Fitting a minibinder to an RNase H domain

A hydrophobic patch ringed by charged side chains poses a chemical problem: a binder must cover the greasy part while making up for any water it strips from the rim. Here the patch lies on helices of an RNase H type-1 domain-containing protein from Nitrososphaeria, and its partner is a 64-residue minibinder. Nothing has been assayed; all structures and effects on binding are model predictions.

Target sequence: MRKIHIAIDVDGSPSGYISWHNHFQNKSKIRTLKPYKKNERYGVQRMEMLAIYFAISDNLKIFKTKLKKRGKRKIIVIRSDSKSTIEQLNKRSKVKDEIIKRVYNSIIRIIEKISCTLVFDYLRRTNNRAGKILEIIRKENRYGYHFPHVKNTTD

Starting binder, the first running best: MSELIKILLDNGEMVEFLYDAARGDKEEFKEYIKKVLEIYDVDVGKISEEDLEKIVDEVKKRIQ

The predicted pose of the binder on its target:
């Protein structure tokens, strides 16, 4: 029976934030990237694919570390709530946007050079840990403050 | 040196994205460059800071 060793959730925002959450290490990261213009046709999809690229590149040591048992490959699943991105990476949909295609090709080149088996799965938004991290940041930016002070509520 | 620059230029489209993603932060761009090189099994720990600066400067010139 094949066992998934590591699961990583990803999310991307047209406002320029991308995130990943590594469930194996219980670690997360947020990167602030240059945003695409408002209403840019493929802005969301570009950020979703970039989130996957950074999930791999930021965890590269894990992707390159081999299992000690010969002939066995580490199985890593990357999960996204972008169905189109997942379908493209699983070669069930064509990449139309030239910018997405460049990132897609970079991911494919990485897959060819790593020693793990990489799986791409759809994850509903309600279950996406990386998406919840970005929702917190969106609320903080919209209201202009970080995490409320609990102590003041007991006065 | 020329081999490292060749790797980065062979990945020029992604390097250009990473340059834009760094938003003018030179230290962040250097980290992105090192990550690209690591994908190609380059031991980035053996690259001197001086050589890394030269690589970054040359790549920046060639992408714009």
């Amino acid at each position: 029976m094949r066992k998934i060793h590591i699961a990583i959730d990803v999310d991307g925002s047209p406002s320029g934030y991308i995130s990943w959450h590594n469930h194996f290490q219980n670690k997360s990261k947020i990167r602030t990237l240059k945003p695409y213009k408002k209403n840019e046709r493929y802005g969301v999809q570009r950020m979703e694919m970039l989130a996957i690229y950074f999930a791999i590149s930021d965890n590269l040591k894990i992707f390159k570390t081999k299992l000690k048992k010969r002939g066995k490959r580490k199985i890593i699943v990357i999960r996204s709530d972008s169905k189109s991105t997942i379908e493209q990476l699983n070669k069930r949909s064509k990449v139309k946007d030239e910018i997405i295609k460049r990132v897609y090709n970079s991911i494919i080149r990485i897959i060819e050079k790593i020693s793990c088996t990489l799986v791409f799965d759809y994850l509903r938004r309600t279950n996406n840990r990386a998406g919840k991290i970005l929702e917190i940041i969106r609320k903080e930016n919209r209201y202009g403050y970080h995490f409320p002070h609990v102590k003041n509520t007991t006065d | 040196m020329s081999e490292l620059i060749k790797i980065l230029l062979d990945n020029g489209e992604m390097v250009e994205f990473l340059y834009d993603a760094a938003r003018g932060d030179k230290e962040e761009f250097k980290e992105y460059i090192k990550k690209v090189l690591e994908i190609y099994d380059v031991d980035v720990g053996k690259i001197s800071e001086e050589d890394l600066e030269k690589i970054v400067d040359e790549v920046k010139k060639r992408i714009q």

How would Met14→Ile + Glu38→Ile change the interaction with the target? It is predicted to weaken it, so the starting design stays. In the binder's first helix, Met14 lies against target Tyr53, Val103 and Ser106; in its second, the Glu38 backbone hydrogen-bonds to target Lys64. The variant cannot be placed reliably on the target, and neither mutation can be blamed alone.

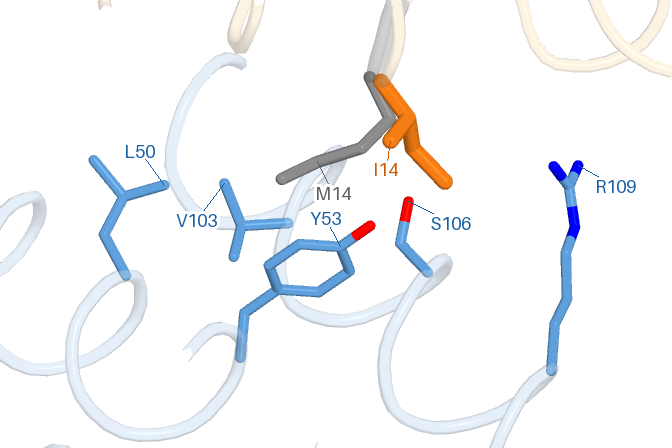
Met14→Ile laid onto the earlier pose, with the old side chain gray, the new one orange, and target residues including Tyr53, Val103 and Ser106 blue. Only one of the repeated predictions is pictured each time, with dashes for its possible hydrogen bonds; the text follows the consensus of the predictions, so the two can differ.

What is the binding outcome of Ala21→Glu + Glu28→Asp? No meaningful shift is predicted, and the pair is dropped. Ala21 only grazes target Thr32, Leu33 and Lys34, as Glu28 does Arg31 and Thr32. The variant's pose is uncertain, so contacts cannot explain the tie.

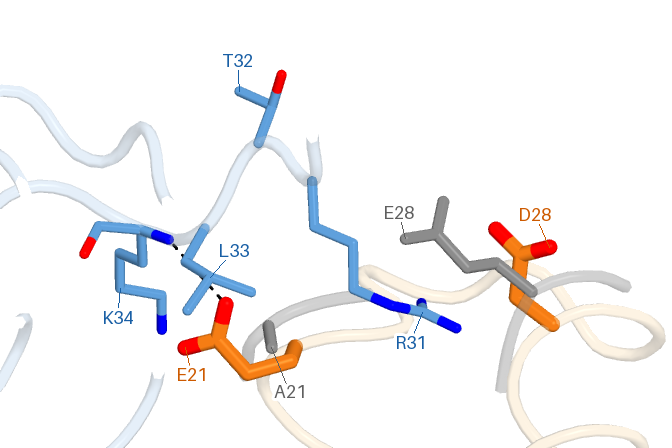
Ala21→Glu + Glu28→Asp beside target Arg31, Thr32, Leu33 and Lys34.

What would you expect Glu13→Pro + Glu31→Asp to do to binding strength, if anything? The model has it strengthening greatly, and this becomes the running best. Pro13 keeps the glutamate's contact with target Arg102 and adds a backbone hydrogen bond to it. Where Glu31 had no stable partner, the shorter Asp31 forms a salt bridge with target Arg31, though it nears the like charge of target Asp58.

Elsewhere, binder Glu16 pairs with target Arg102, Ala21 bonds backbone to backbone with target Lys34, and Tyr32 reaches target Leu33. Binder Leu18 and Lys35 lose target Phe54 and Asp58, respectively. The binder seems to settle differently, and the mutations share the credit.

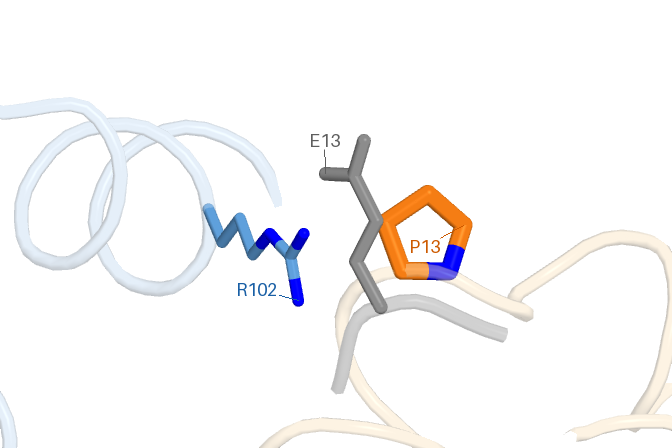
Glu13→Pro beside target Arg102.

Does Tyr32→Val improve, impair or maintain binding? It is predicted to impair it severely, and is discarded. The tyrosine, on the second helix, rests on target Leu33 and Phe54. No dependable pose emerges with valine, which is probably too short to fill that space.

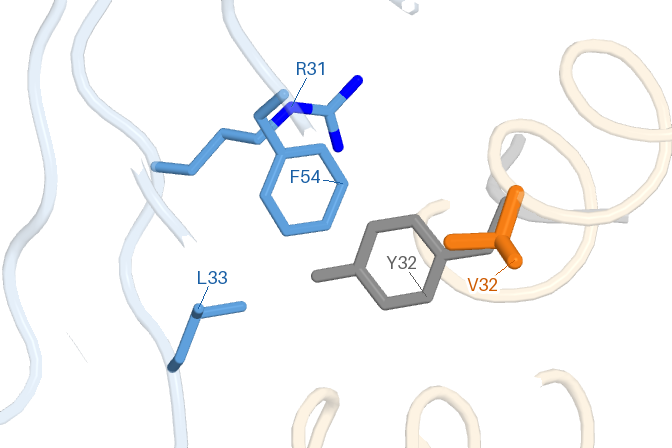
Tyr32→Val with target Arg31, Leu33 and Phe54.

Should we expect Tyr40→Glu to leave binding intact, or change it? The prediction is a change for the better, and Glu40 is carried forward. Tyrosine hydrogen-bonds to target Arg109 and leans on target Lys113, whereas glutamate forms salt bridges with both. A full negative charge plausibly suits this basic pair better than a neutral ring. Binder Ile39 also gains contact with target Tyr53.

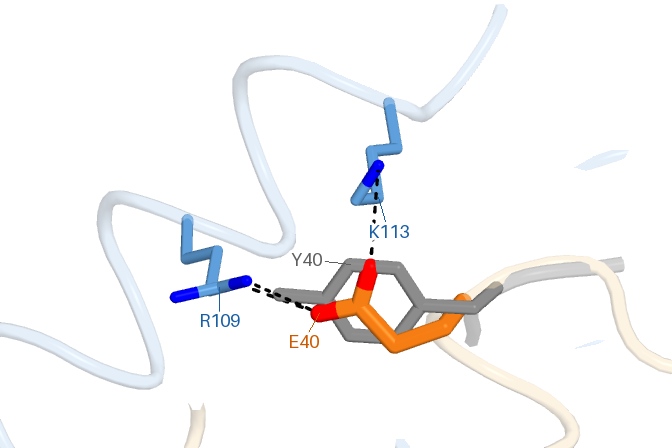
Tyr40→Glu with target Arg109 and Lys113.

Is the Tyr32→Asn variant worse at binding than the running best? Yes, it is computed to be far worse, so tyrosine stays. Asparagine gives up target Leu33 and Phe54 and merely brushes Arg31. Binder Pro13 loses its hydrogen bond, Leu18 its contact with target Tyr53, and Asp20 its salt bridge to target Lys34. A small polar group seems a poor cover for this hydrophobic spot.

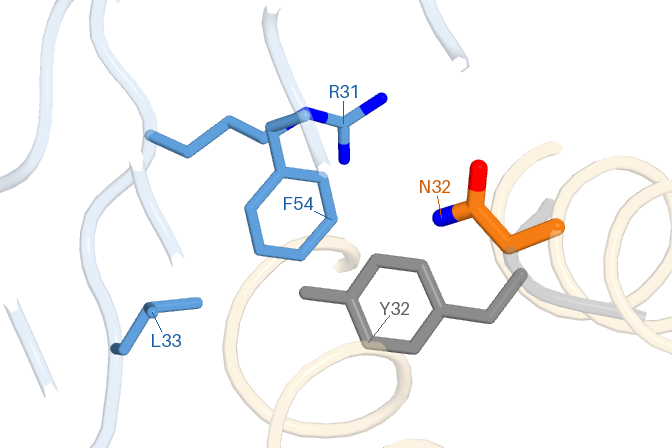
Tyr32→Asn with target Arg31, Leu33 and Phe54.

How would Glu16→Asp + Arg23→Asp change the interaction? It is predicted to strengthen it, and both mutations are kept. Asp16 preserves the salt bridge to target Arg102. In the binder's loop, Arg23 lies along target Leu33, Lys34 and Pro35, while Asp23 touches only Lys34. Removing a positive charge beside that lysine may help, but this variant does not separate the two mutations.

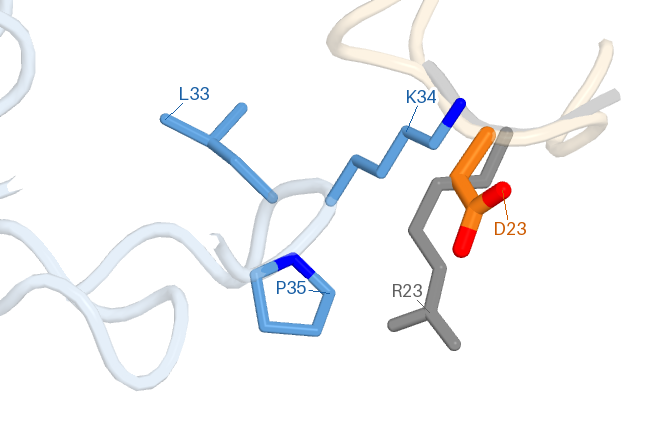
Arg23→Asp with target Leu33, Lys34 and Pro35.

What is the binding outcome of Ala21→Tyr? A large predicted reduction, so alanine stays. The ring reaches target Leu33, Met47 and Leu50, but the backbone bond to target Lys34 disappears. Binder Pro13 loses its hydrogen bond to target Arg102, and Tyr32 leaves target Leu33. The added bulk may unseat neighboring parts of the interface.

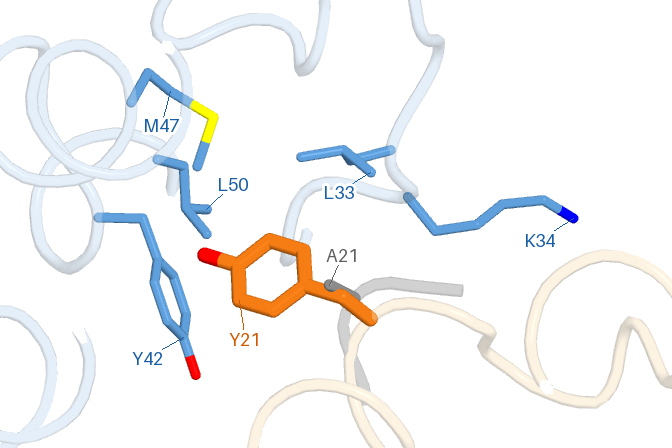
Ala21→Tyr among target Leu33, Lys34, Met47 and Leu50.

What would you expect Tyr32→Trp to do to binding, if anything? The model has it weakening, and the mutation is not kept. Like tyrosine, tryptophan covers target Leu33 and Phe54, which may explain why it costs less than valine or asparagine. However, binder Leu18 loses target Tyr53, suggesting that the larger ring alters the fit.

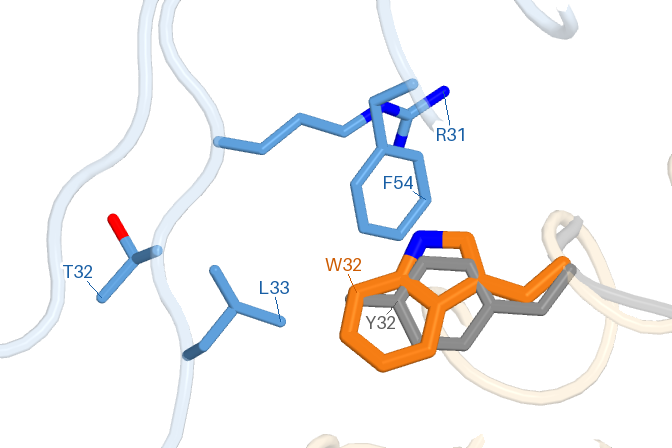
Tyr32→Trp with target Arg31, Thr32, Leu33 and Phe54.

Does Asp23→Pro improve, impair or maintain binding? It is expected to maintain it, and the running best keeps aspartate. This loop position trades contact with target Lys34 for Leu33. Binder Asp20 loses its salt bridge to target Lys34 while Lys35 gains one to target Asp58, changes that may cancel.

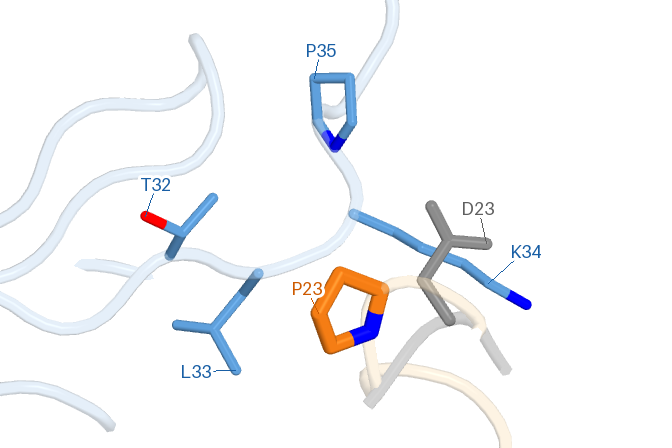
Asp23→Pro with target Thr32, Leu33, Lys34 and Pro35.

Should we expect Ala21→Tyr + Ile33→Val to leave binding intact, or change it? The prediction is a change much for the worse, and both are dropped. Binder position 33 makes no lasting target contact with either side chain. Tyr21 again meets target Leu33, Met47 and Leu50, this time keeping the backbone bond to Lys34. Yet the same Pro13 and Tyr32 contacts vanish from the binder, so crowding explains both Tyr21 variants better than loss of the Lys34 bond does.

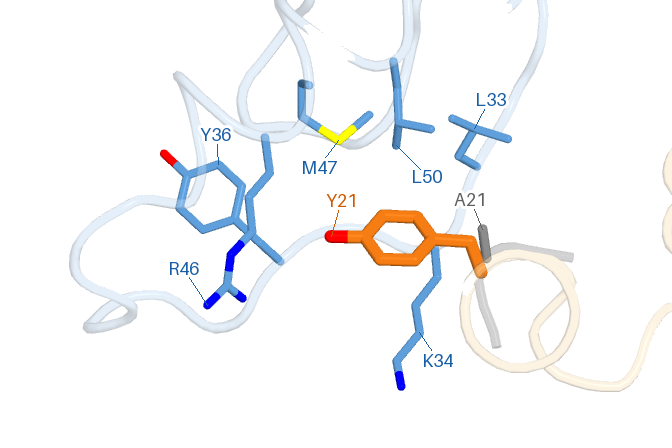
Ala21→Tyr with target Leu33, Lys34, Tyr36, Met47 and Leu50.

Is the Val44→Thr variant worse at binding than the running best? No, it is modelled as about equivalent, and valine is retained. Neither residue engages the target steadily from this loop, so the added hydroxyl presumably matters little.

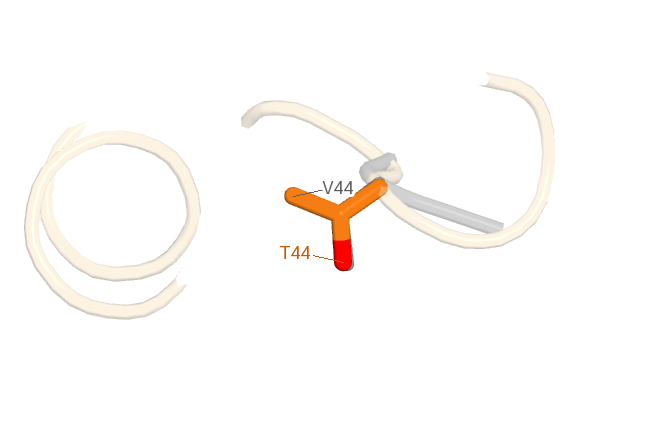
Val44→Thr, with no target residue near enough to draw.

How would Glu28→Lys change the interaction? It is predicted to strengthen it, and Lys28 joins the running best. Glutamate's salt bridge to target Arg31 gives way to a hydrogen bond from lysine to the backbone of target Thr32. Target Asp58 regains its salt bridge with binder Lys35 and no longer sits close to binder Asp31, although binder Ile39 loses target Leu60. The new bond and better charge pairing may outweigh the losses.

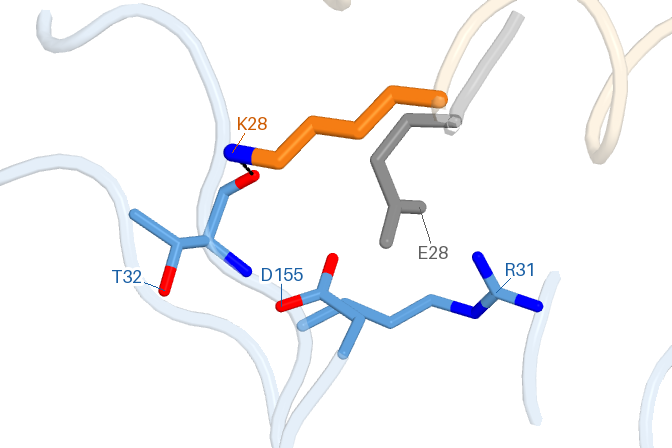
Glu28→Lys with target Arg31, Thr32 and Asp155.

What is the binding outcome of Leu18→Tyr + Asp31→Trp? A steep computed reduction, so neither is adopted. In the running best, Leu18 sits against target Tyr53 and Asp31 pairs with target Arg31. Extra bulk and a lost charge could both hurt, but without a trustworthy pose the cause stays open.

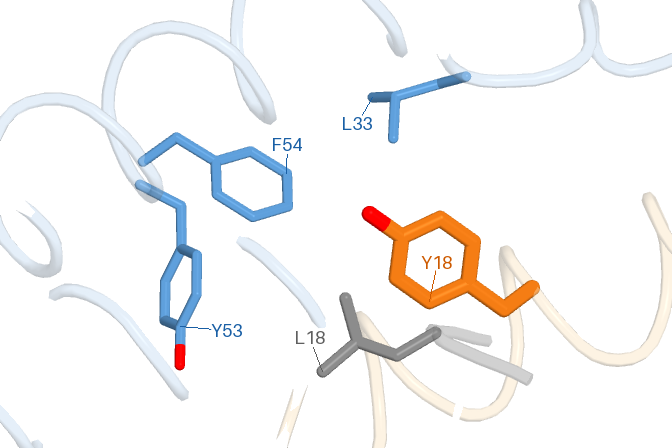
Leu18→Tyr with target Leu33, Tyr53 and Phe54.

What would you expect Asp23→Asn + Tyr32→Arg to do to binding? It is predicted to weaken greatly, and the running best stands. The variant, which has no reliable pose, removes an acid beside target Lys34 and the ring covering target Leu33 and Phe54. Earlier results at binder position 32 make arginine the likelier culprit, though it is not tested alone.

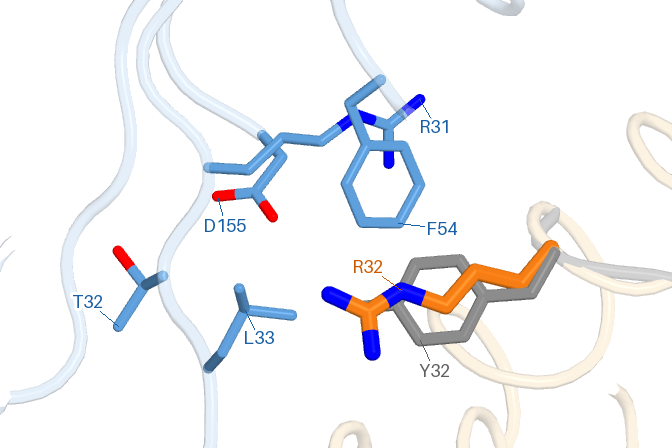
Tyr32→Arg laid onto the earlier pose, with target Arg31, Leu33 and Phe54.

Does Met14→Ile + Phe17→Leu improve, impair or maintain binding? It is predicted to maintain it, and is not carried forward. Ile14 keeps methionine's contacts with target Tyr53, Val103 and Ser106. Leu17 keeps phenylalanine's with target Leu50, Ile99 and Val103, and adds Arg102. With contacts both gained and lost elsewhere, this patch seems to accept other hydrophobic shapes. The earlier setback with Ile14 may therefore reflect its partner mutation or the different background.

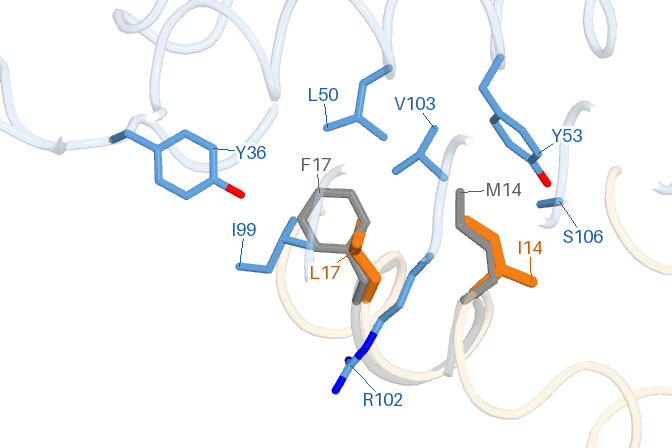
Met14→Ile + Phe17→Leu with target Leu50, Tyr53, Ile99, Arg102, Val103 and Ser106.

The best design overall carries Glu13→Pro + Glu16→Asp + Arg23→Asp + Glu28→Lys + Glu31→Asp + Tyr40→Glu. It is predicted to bind far better than the start, with a confidently modelled interface.

Final sequence: MSELIKILLDNGPMVDFLYDAADGDKEKFKDYIKKVLEIEDVDVGKISEEDLEKIVDEVKKRIQ

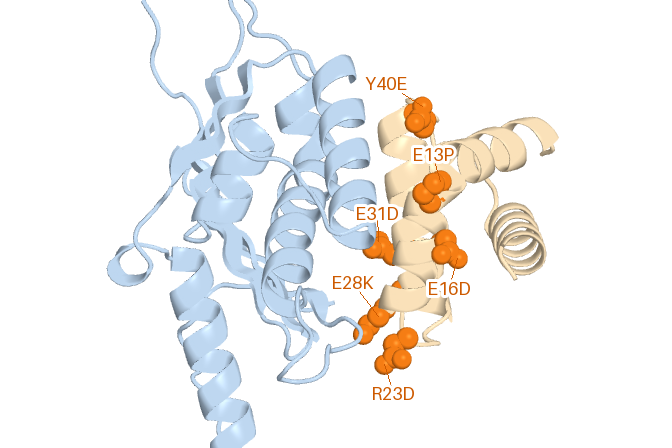
The final complex, with the target pale blue, the binder pale orange, and side chains that differ from the start as orange spheres.

The predictions favor a hydrophobic center, with binder Met14, Phe17, Leu18 and Ile39 covering target Leu50, Tyr53, Ile99, Val103 and Ile110; isoleucine at 14 with leucine at 17 serves about equally. Binder position 32 does best with tyrosine over target Leu33 and Phe54, and a small alanine suits position 21, whose backbone meets target Lys34.

Around the rim, they favor binder acids facing target bases: Asp16 with Arg102, Asp20 and Asp23 by Lys34, Asp31 with Arg31, Glu40 with Arg109 and Lys113, and Asp41 with Lys64. Binder Pro13 and Lys28 add hydrogen bonds, and Lys28 shows that an acid is not always preferred. Only Glu40 and Lys28 earn their predicted gains as single mutations. The changes to avoid are a bulky ring at binder position 21 and a smaller, charged or larger replacement for the tyrosine at 32.